Researcher: The target is BolA, a cell division protein from Gammaproteobacteria.

Its sequence: MLATEVNALLESKNTGWMFSVQGEGRNFQIEVVSEDFESMTRVKRQQAVLRLIADEIAAGTLHAITVMALTPAEKSAREELGI

The starting 94-residue minibinder: PKIREFEHSDYRGVEIILDDEKVYITIIDLDGKKVEASVSFSELDEENPDKAVRVFKDDDMDIYVWIDGGVVFVLVFDNADENAGRPLAFTLKR

Here is the predicted structure of the unmutated complex.
């Protein structure tokens, strides 16, 4: 799949979260930003994102992905550090 | 036993083995460090997938496992960046 196709899939499943997808082939880096993550542990954040694409991961059309799940405050803090 | 090898740019190798009783996980990182972990299916609650089981923890890496919808998920965290997860999925049925 293309990164733009992965992004569109994610946005079709959850229109309230901010997605940024980079990568090629079956290796993608997915950044997700939402205030909803404030009340979630890091594992729960990952599970919530994975539910949106679980079928594609299980089918092997997506695998070996990296998911960055951040609140807006965490994203701003990372930008201040240059990461 | 069902065996799945994964290609991930952050690892030299990832192998997941399922037999009748357990999930076995082998990860070789880019530096050649080998991590091995396992978990019994009896420890995984398919009816409560939110209860992921931590099967490995050291200073560099945490590994979690859960089952959801007949799919075994293995999630790897690099502890240098705790918000970055590397999910690996493996189906129990074909």

Where does it sit?

Modeller: Against BolA's helical stretch from R42 to A58 and the neighbouring strand from A64 to A69. All structures and binding outcomes here are computed, with no affinity measurements behind them.

Researcher: The start is our first reference, the best design so far. Its F73 rests against target L50 and A54. Does the F73Y variant bind less well?

Modeller: No, it is predicted to bind better and becomes the reference. Y73 lies against target L50 and I57, and the binder shifts, pairing its P87 backbone with target V67 while its H8 leaves target A64 and I65. The longer aromatic side chain may favor this seating.

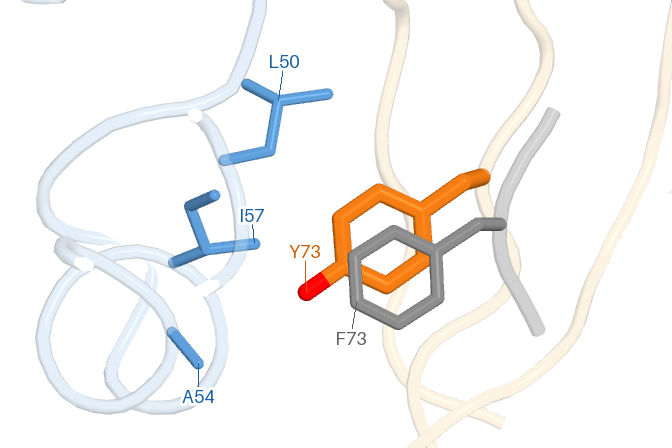
F73Y beside target L50, A54 and I57, with the old side chain gray, the new orange and target residues blue. Only one of the repeated predictions is pictured each time, with dashes for its possible hydrogen bonds; only those that persist from model to model count as bonds in the text.

Researcher: Binder N83 grazes target R78 and I83, while binder P87 touches target Q46 and pairs with V67. Does N83Y with P87G bind better or worse?

Modeller: Better; predicted binding improves, and both carry forward. Binder Y83 packs against target I83, G87 keeps the pairing, and binder G85 gains backbone hydrogen bonds to target Q46 and A69. Glycine may let the strand settle, but neither mutation can be credited alone.

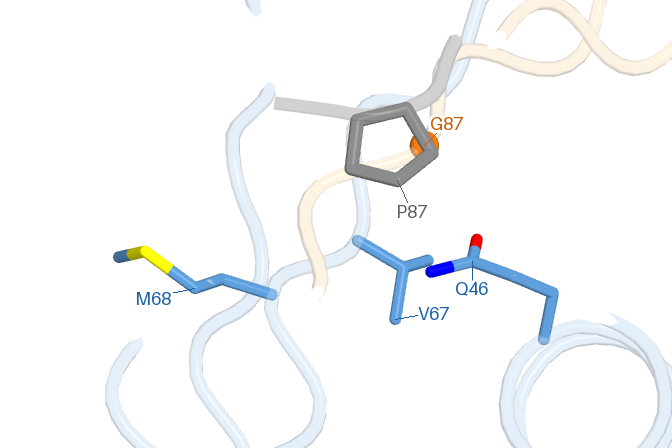
P87G with target Q46, V67 and M68.

Researcher: Binder Y73 contacts target L50 and I57, and binder K93 brushes target A58. Is binding better with Y73R and K93M?

Modeller: No, it is predicted to be worse. R73 only skims the patch, M93 makes no lasting contact, and binder V71 loses target A58. Arginine's charge probably suits this nonpolar surface poorly, though K93M may contribute.

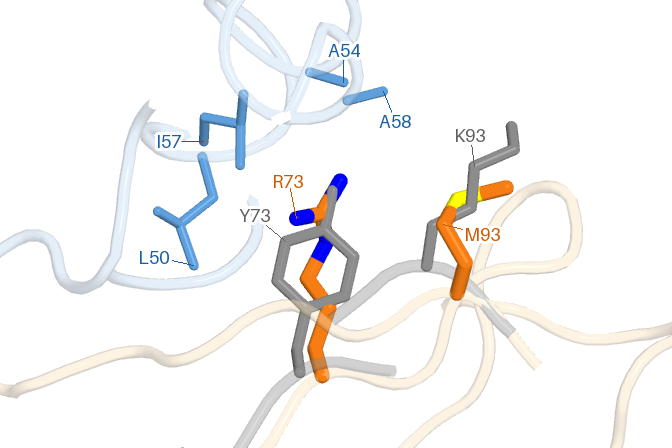
Y73R and K93M with target L50, A54, I57 and A58.

Researcher: Binder R86, on the pairing strand, lies against target T66. Is binding enhanced by R86L?

Modeller: No, modelled binding is greatly diminished. Leucine hardly reaches the target strand, and the pose moves, separating binder Y73 from target L50. A shorter, wholly nonpolar side chain may cover this partly polar surface badly.

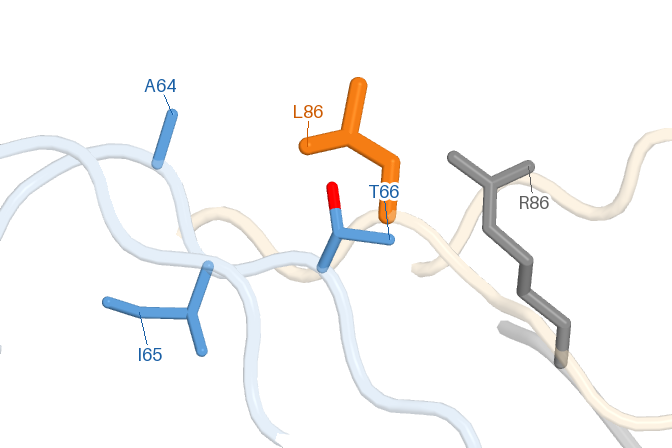
R86L with target A64, I65 and T66, the old binder overlaid on the new pose.

Researcher: Is R86Y, at that same contact with target T66, an improvement over the reference?

Modeller: No, it is predicted to be on par, so R86 stays. Tyrosine covers target T66 and M68. Like arginine, it offers reach and a flat group with a polar end, which may be what leucine lacks.

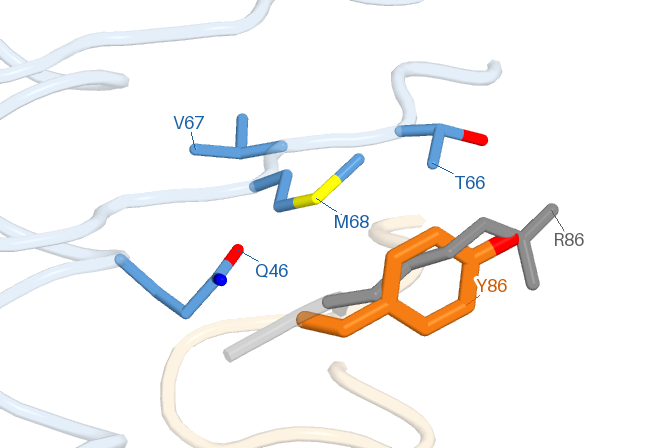
R86Y with target Q46, T66, V67 and M68.

Researcher: Binder D50 has a salt bridge to target R51 and a backbone hydrogen bond to K44. Binder L75 touches target V43 and Q46. Does D50M with L75F bind less well?

Modeller: Yes, far less well in the prediction. M50 trades those polar links for packing against target K44 and Q47, while F75 keeps leucine's partners. Lost charge pairing, added bulk or both could be responsible.

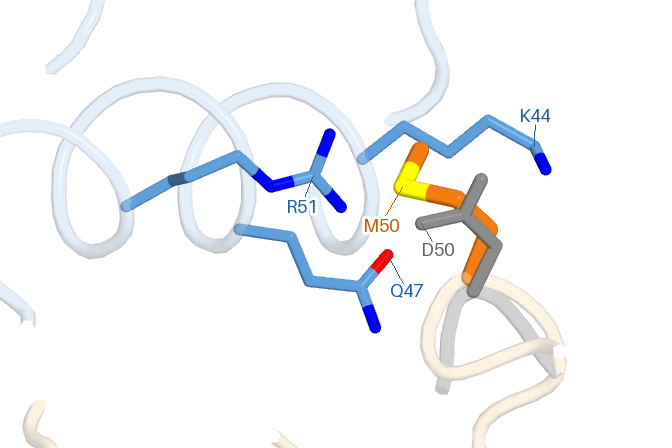
D50M with target K44, Q47 and R51.

Researcher: I'm deciding whether to order Y83W, where the binder's loop meets target I83. Is it better or worse?

Modeller: Neither; predicted binding is about the same, and Y83 stays. Tryptophan meets the same residue, suggesting that the larger ring adds little.

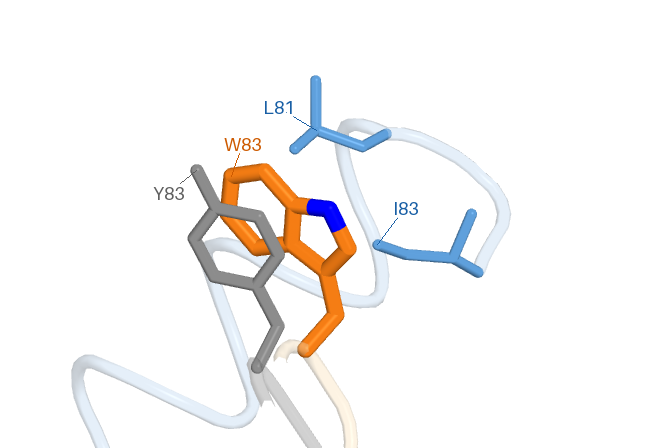
Binder Y83W with target L81 and I83.

Researcher: Binder K34, in a strand, and D59, in a loop, have no persistent target contacts. Is binding better with K34V and D59G?

Modeller: No, it is computed to be about the same, and neither is kept. The replacements also make no stable contact, probably because both lie outside the interface.

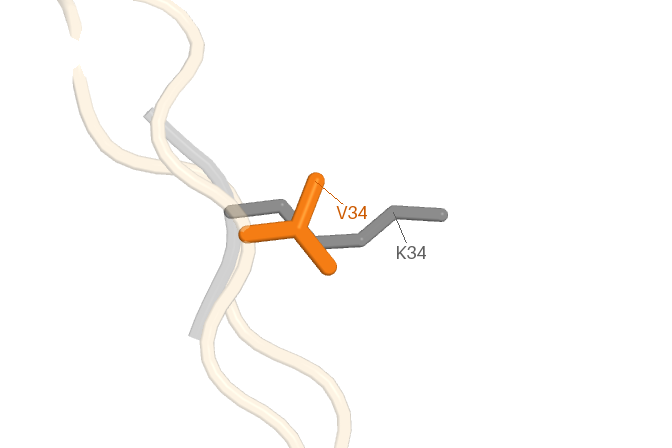
K34V, with no target residue near enough to draw.

Researcher: Binder H8 hydrogen-bonds from a loop to target T66. Does H8N enhance binding?

Modeller: No, predicted binding falls sharply. N8 finds no regular partner, the binder shifts, and its F6 loses target H63. Asparagine can form hydrogen bonds, but may be too short to make this one.

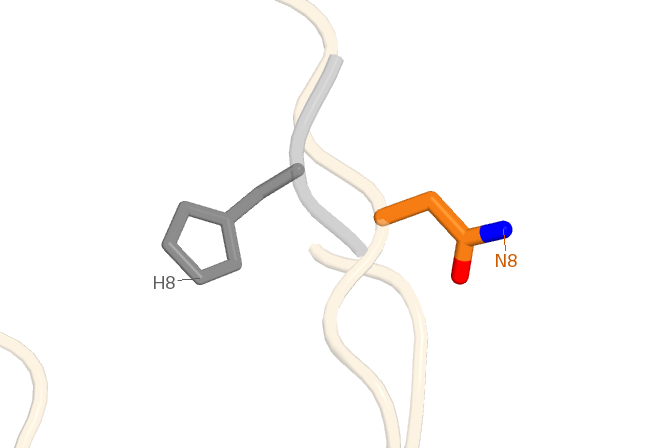
H8N, the old binder overlaid on the new pose, with no target residue in drawing range.

Researcher: Binder G87 pairs with the backbone of target V67. Is G87L an improvement?

Modeller: No, it is a large step backward in predicted binding. Leucine contacts target L50 and I65, and its backbone pairs with I65 instead of V67 as the pose changes. Accommodating a side chain here seems to push the strands out of register.

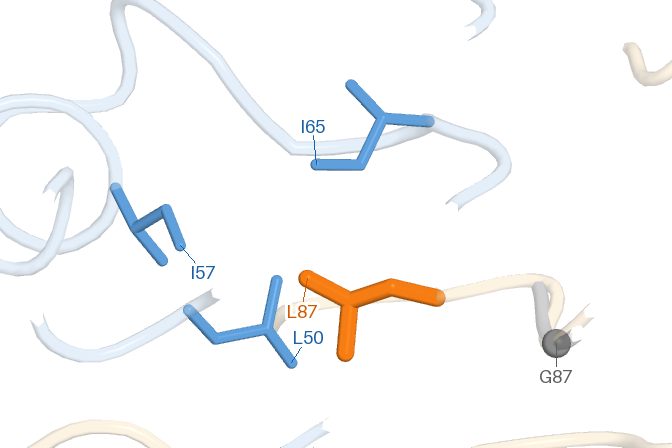
G87L with target L50, I57 and I65, the old binder overlaid on the new pose.

Researcher: D62, in a binder strand, forms a salt bridge with target R42. Does D62T bind less well?

Modeller: Yes, it is expected to bind much less well. Threonine holds no target contact, and the binder moves. A neutral side chain cannot replace the charge pair, which probably anchors this end of the helix.

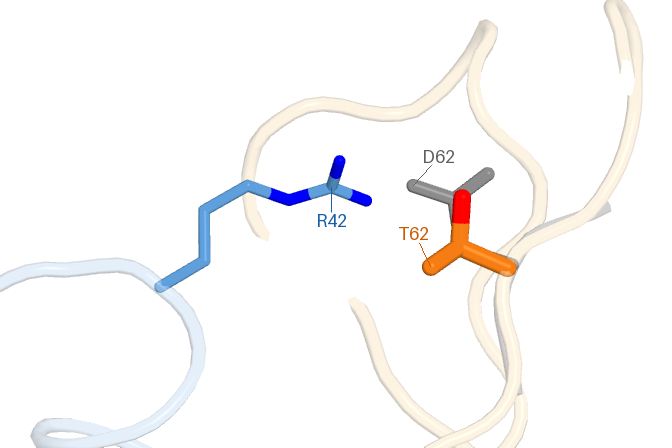
D62T with target R42.

Researcher: Is L75F alone better or worse, where the binder's leucine meets target V43 and Q46?

Modeller: Far worse; modelled binding drops steeply even with D50 intact. F75 touches the same residues, but neighbouring binder F77 loses target Q46. Crowding is plausible, although the contacts hardly explain so large a loss.

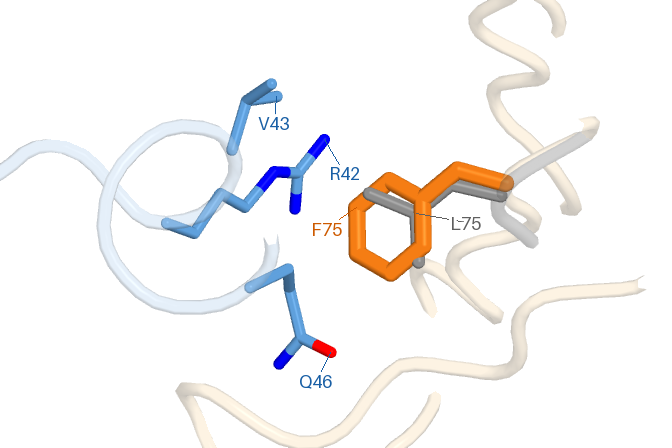
L75F with target R42, V43 and Q46.

Researcher: Binder T91 touches target I57 and hydrogen-bonds to the target H63 backbone through both its backbone and side chain. Is binding better with T91S?

Modeller: No, about the same by prediction, so T91 stays. Serine retains only the backbone pairing, while binder R4 and E7 gain hydrogen bonds to target H63 and N27, respectively. These may offset the losses, or the pairing may be what matters most.

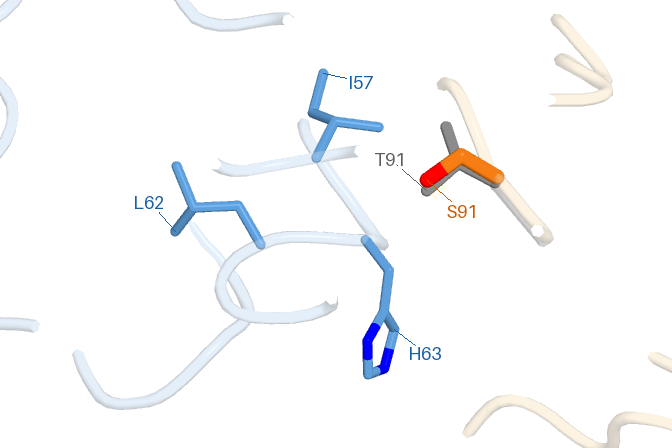
T91S with target I57, L62 and H63.

Researcher: Binder Y73 covers target L50 and I57, and binder R86 covers target T66. Is binding enhanced by Y73W with R86V?

Modeller: No, predicted binding is diminished. W73 adds target A54, but V86 scarcely reaches the target strand, and the shifted binder loses its salt bridge to target R42. Either the bulkier ring or the short valine could be the cause.

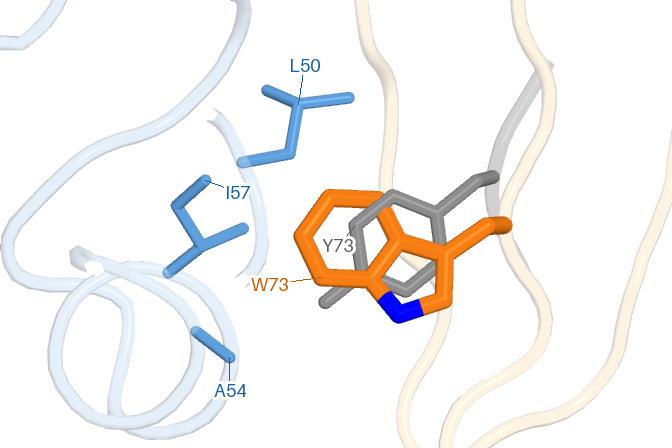
Y73W with target L50, A54 and I57.

Researcher: This round changes the same tyrosine and the binder glycine paired with target V67. Is Y73M with G87N an improvement?

Modeller: No, it is a predicted step backward. M73 only brushes target L50 and I57. In a shifted pose, N87 hydrogen-bonds to target Q46, touches L50 and pairs with I65. That echoes G87L and suggests a disturbed register, though methionine's share is unresolved.

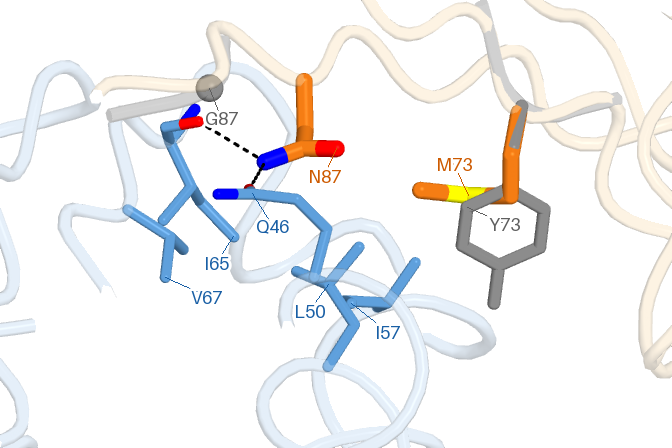
G87N and Y73M with target Q46, L50, I57, I65 and V67, the old binder overlaid on the new pose.

Researcher: Binder L88, on the pairing strand, sits against target I65 and T66. Does L88V bind less well?

Modeller: No, it is predicted to bind better and becomes the reference. Valine keeps only target T66, so added contacts do not explain the gain. Its beta-branched shape favors strands and may steady this one.

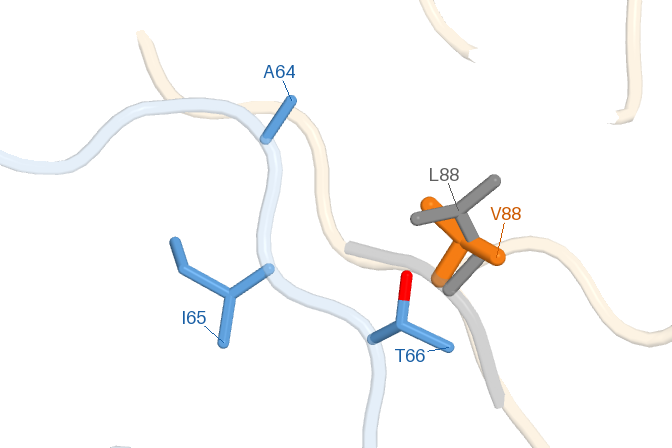
L88V with target A64, I65 and T66.

Researcher: E7, in a binder loop, grazes target A64. If I order E7M, should I expect better or worse binding?

Modeller: Neither; computed binding is about the same, and E7 stays. M7 hydrogen-bonds to target N27 through its backbone, so the side chain probably matters little.

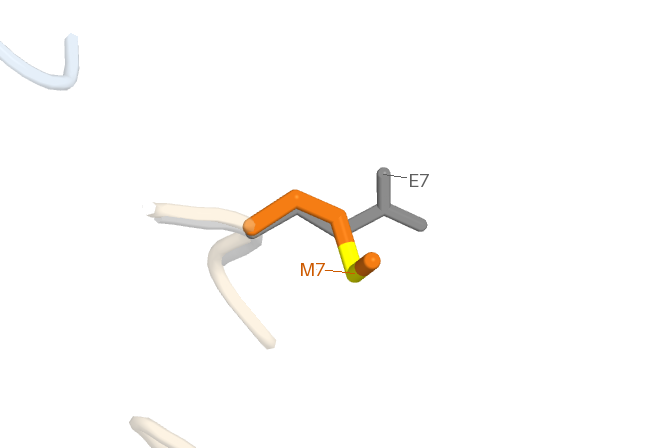
E7M, with no target residue near enough to draw.

Researcher: Binder R86 now hydrogen-bonds to target Q29 and lies across T66 and M68, while binder F90 touches target A64. Is binding better with R86T and F90H?

Modeller: No, it is predicted to be far worse. T86 only skims target Q46, V67 and M68, and H90 makes marginal contact with target H63 and A64. Lost reach at 86 and weaker nonpolar packing at 90 may both count.

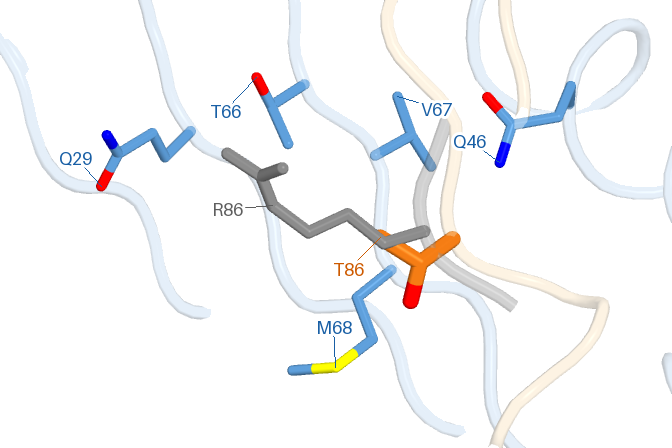
R86T with target Q29, Q46, T66, V67 and M68.

Researcher: Binder A89 touches target L50 and pairs with the target I65 backbone. Is binding enhanced by A89Y?

Modeller: No, modelled binding is greatly diminished. Tyrosine keeps the pairing and contacts target L50, I57, I65 and V67. Touching more need not mean fitting better: the ring may be too large for the space between helix and strand.

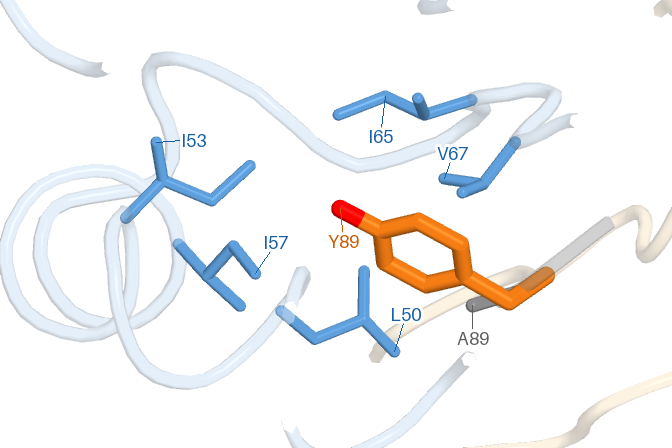
A89Y with target L50, I53, I57, I65 and V67.

Researcher: Which design ranks best overall?

Modeller: The one carrying F73Y, N83Y, P87G and L88V. It is predicted to bind far better than the start, with a confidently modelled interface.

Its sequence: PKIREFEHSDYRGVEIILDDEKVYITIIDLDGKKVEASVSFSELDEENPDKAVRVFKDDDMDIYVWIDGGVVYVLVFDNADEYAGRGVAFTLKR

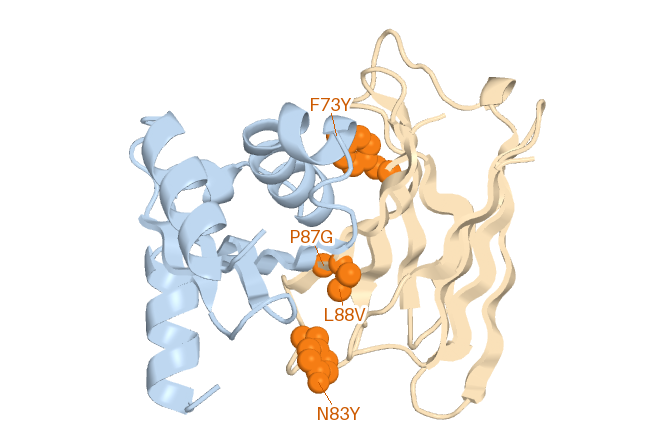
The final complex, with the target pale blue, the binder pale orange and side chains that differ from the start as orange spheres.

Researcher: What does this target want from a binder?

Modeller: The predictions favor a strand paired with BolA's own, with binder G87, A89 and T91 bonded to the backbones of target V67, I65 and H63. They prefer glycine at 87, alanine over tyrosine at 89, and valine over leucine at 88. Position 86 appears to need reach across target T66 and M68, from arginine or tyrosine.

Against the helix, they favor tyrosine at binder 73 for target L50 and I57, and leucine at 75 for target V43 and Q46. Binder Y64, W66 and F77 add aromatic packing, though no round varies them. Binder D62 and H8 appear to be polar anchors for target R42 and T66; binder D50 pairs with target R51, but its separate value is unknown.

Binder positions 7, 34, 59 and 91 tolerate the replacements tried, and 83 accepts tyrosine or tryptophan. The predictions argue against bulk at 75, 87 or 89, shorter side chains at 8 or 86, and removing the negative charge at 62.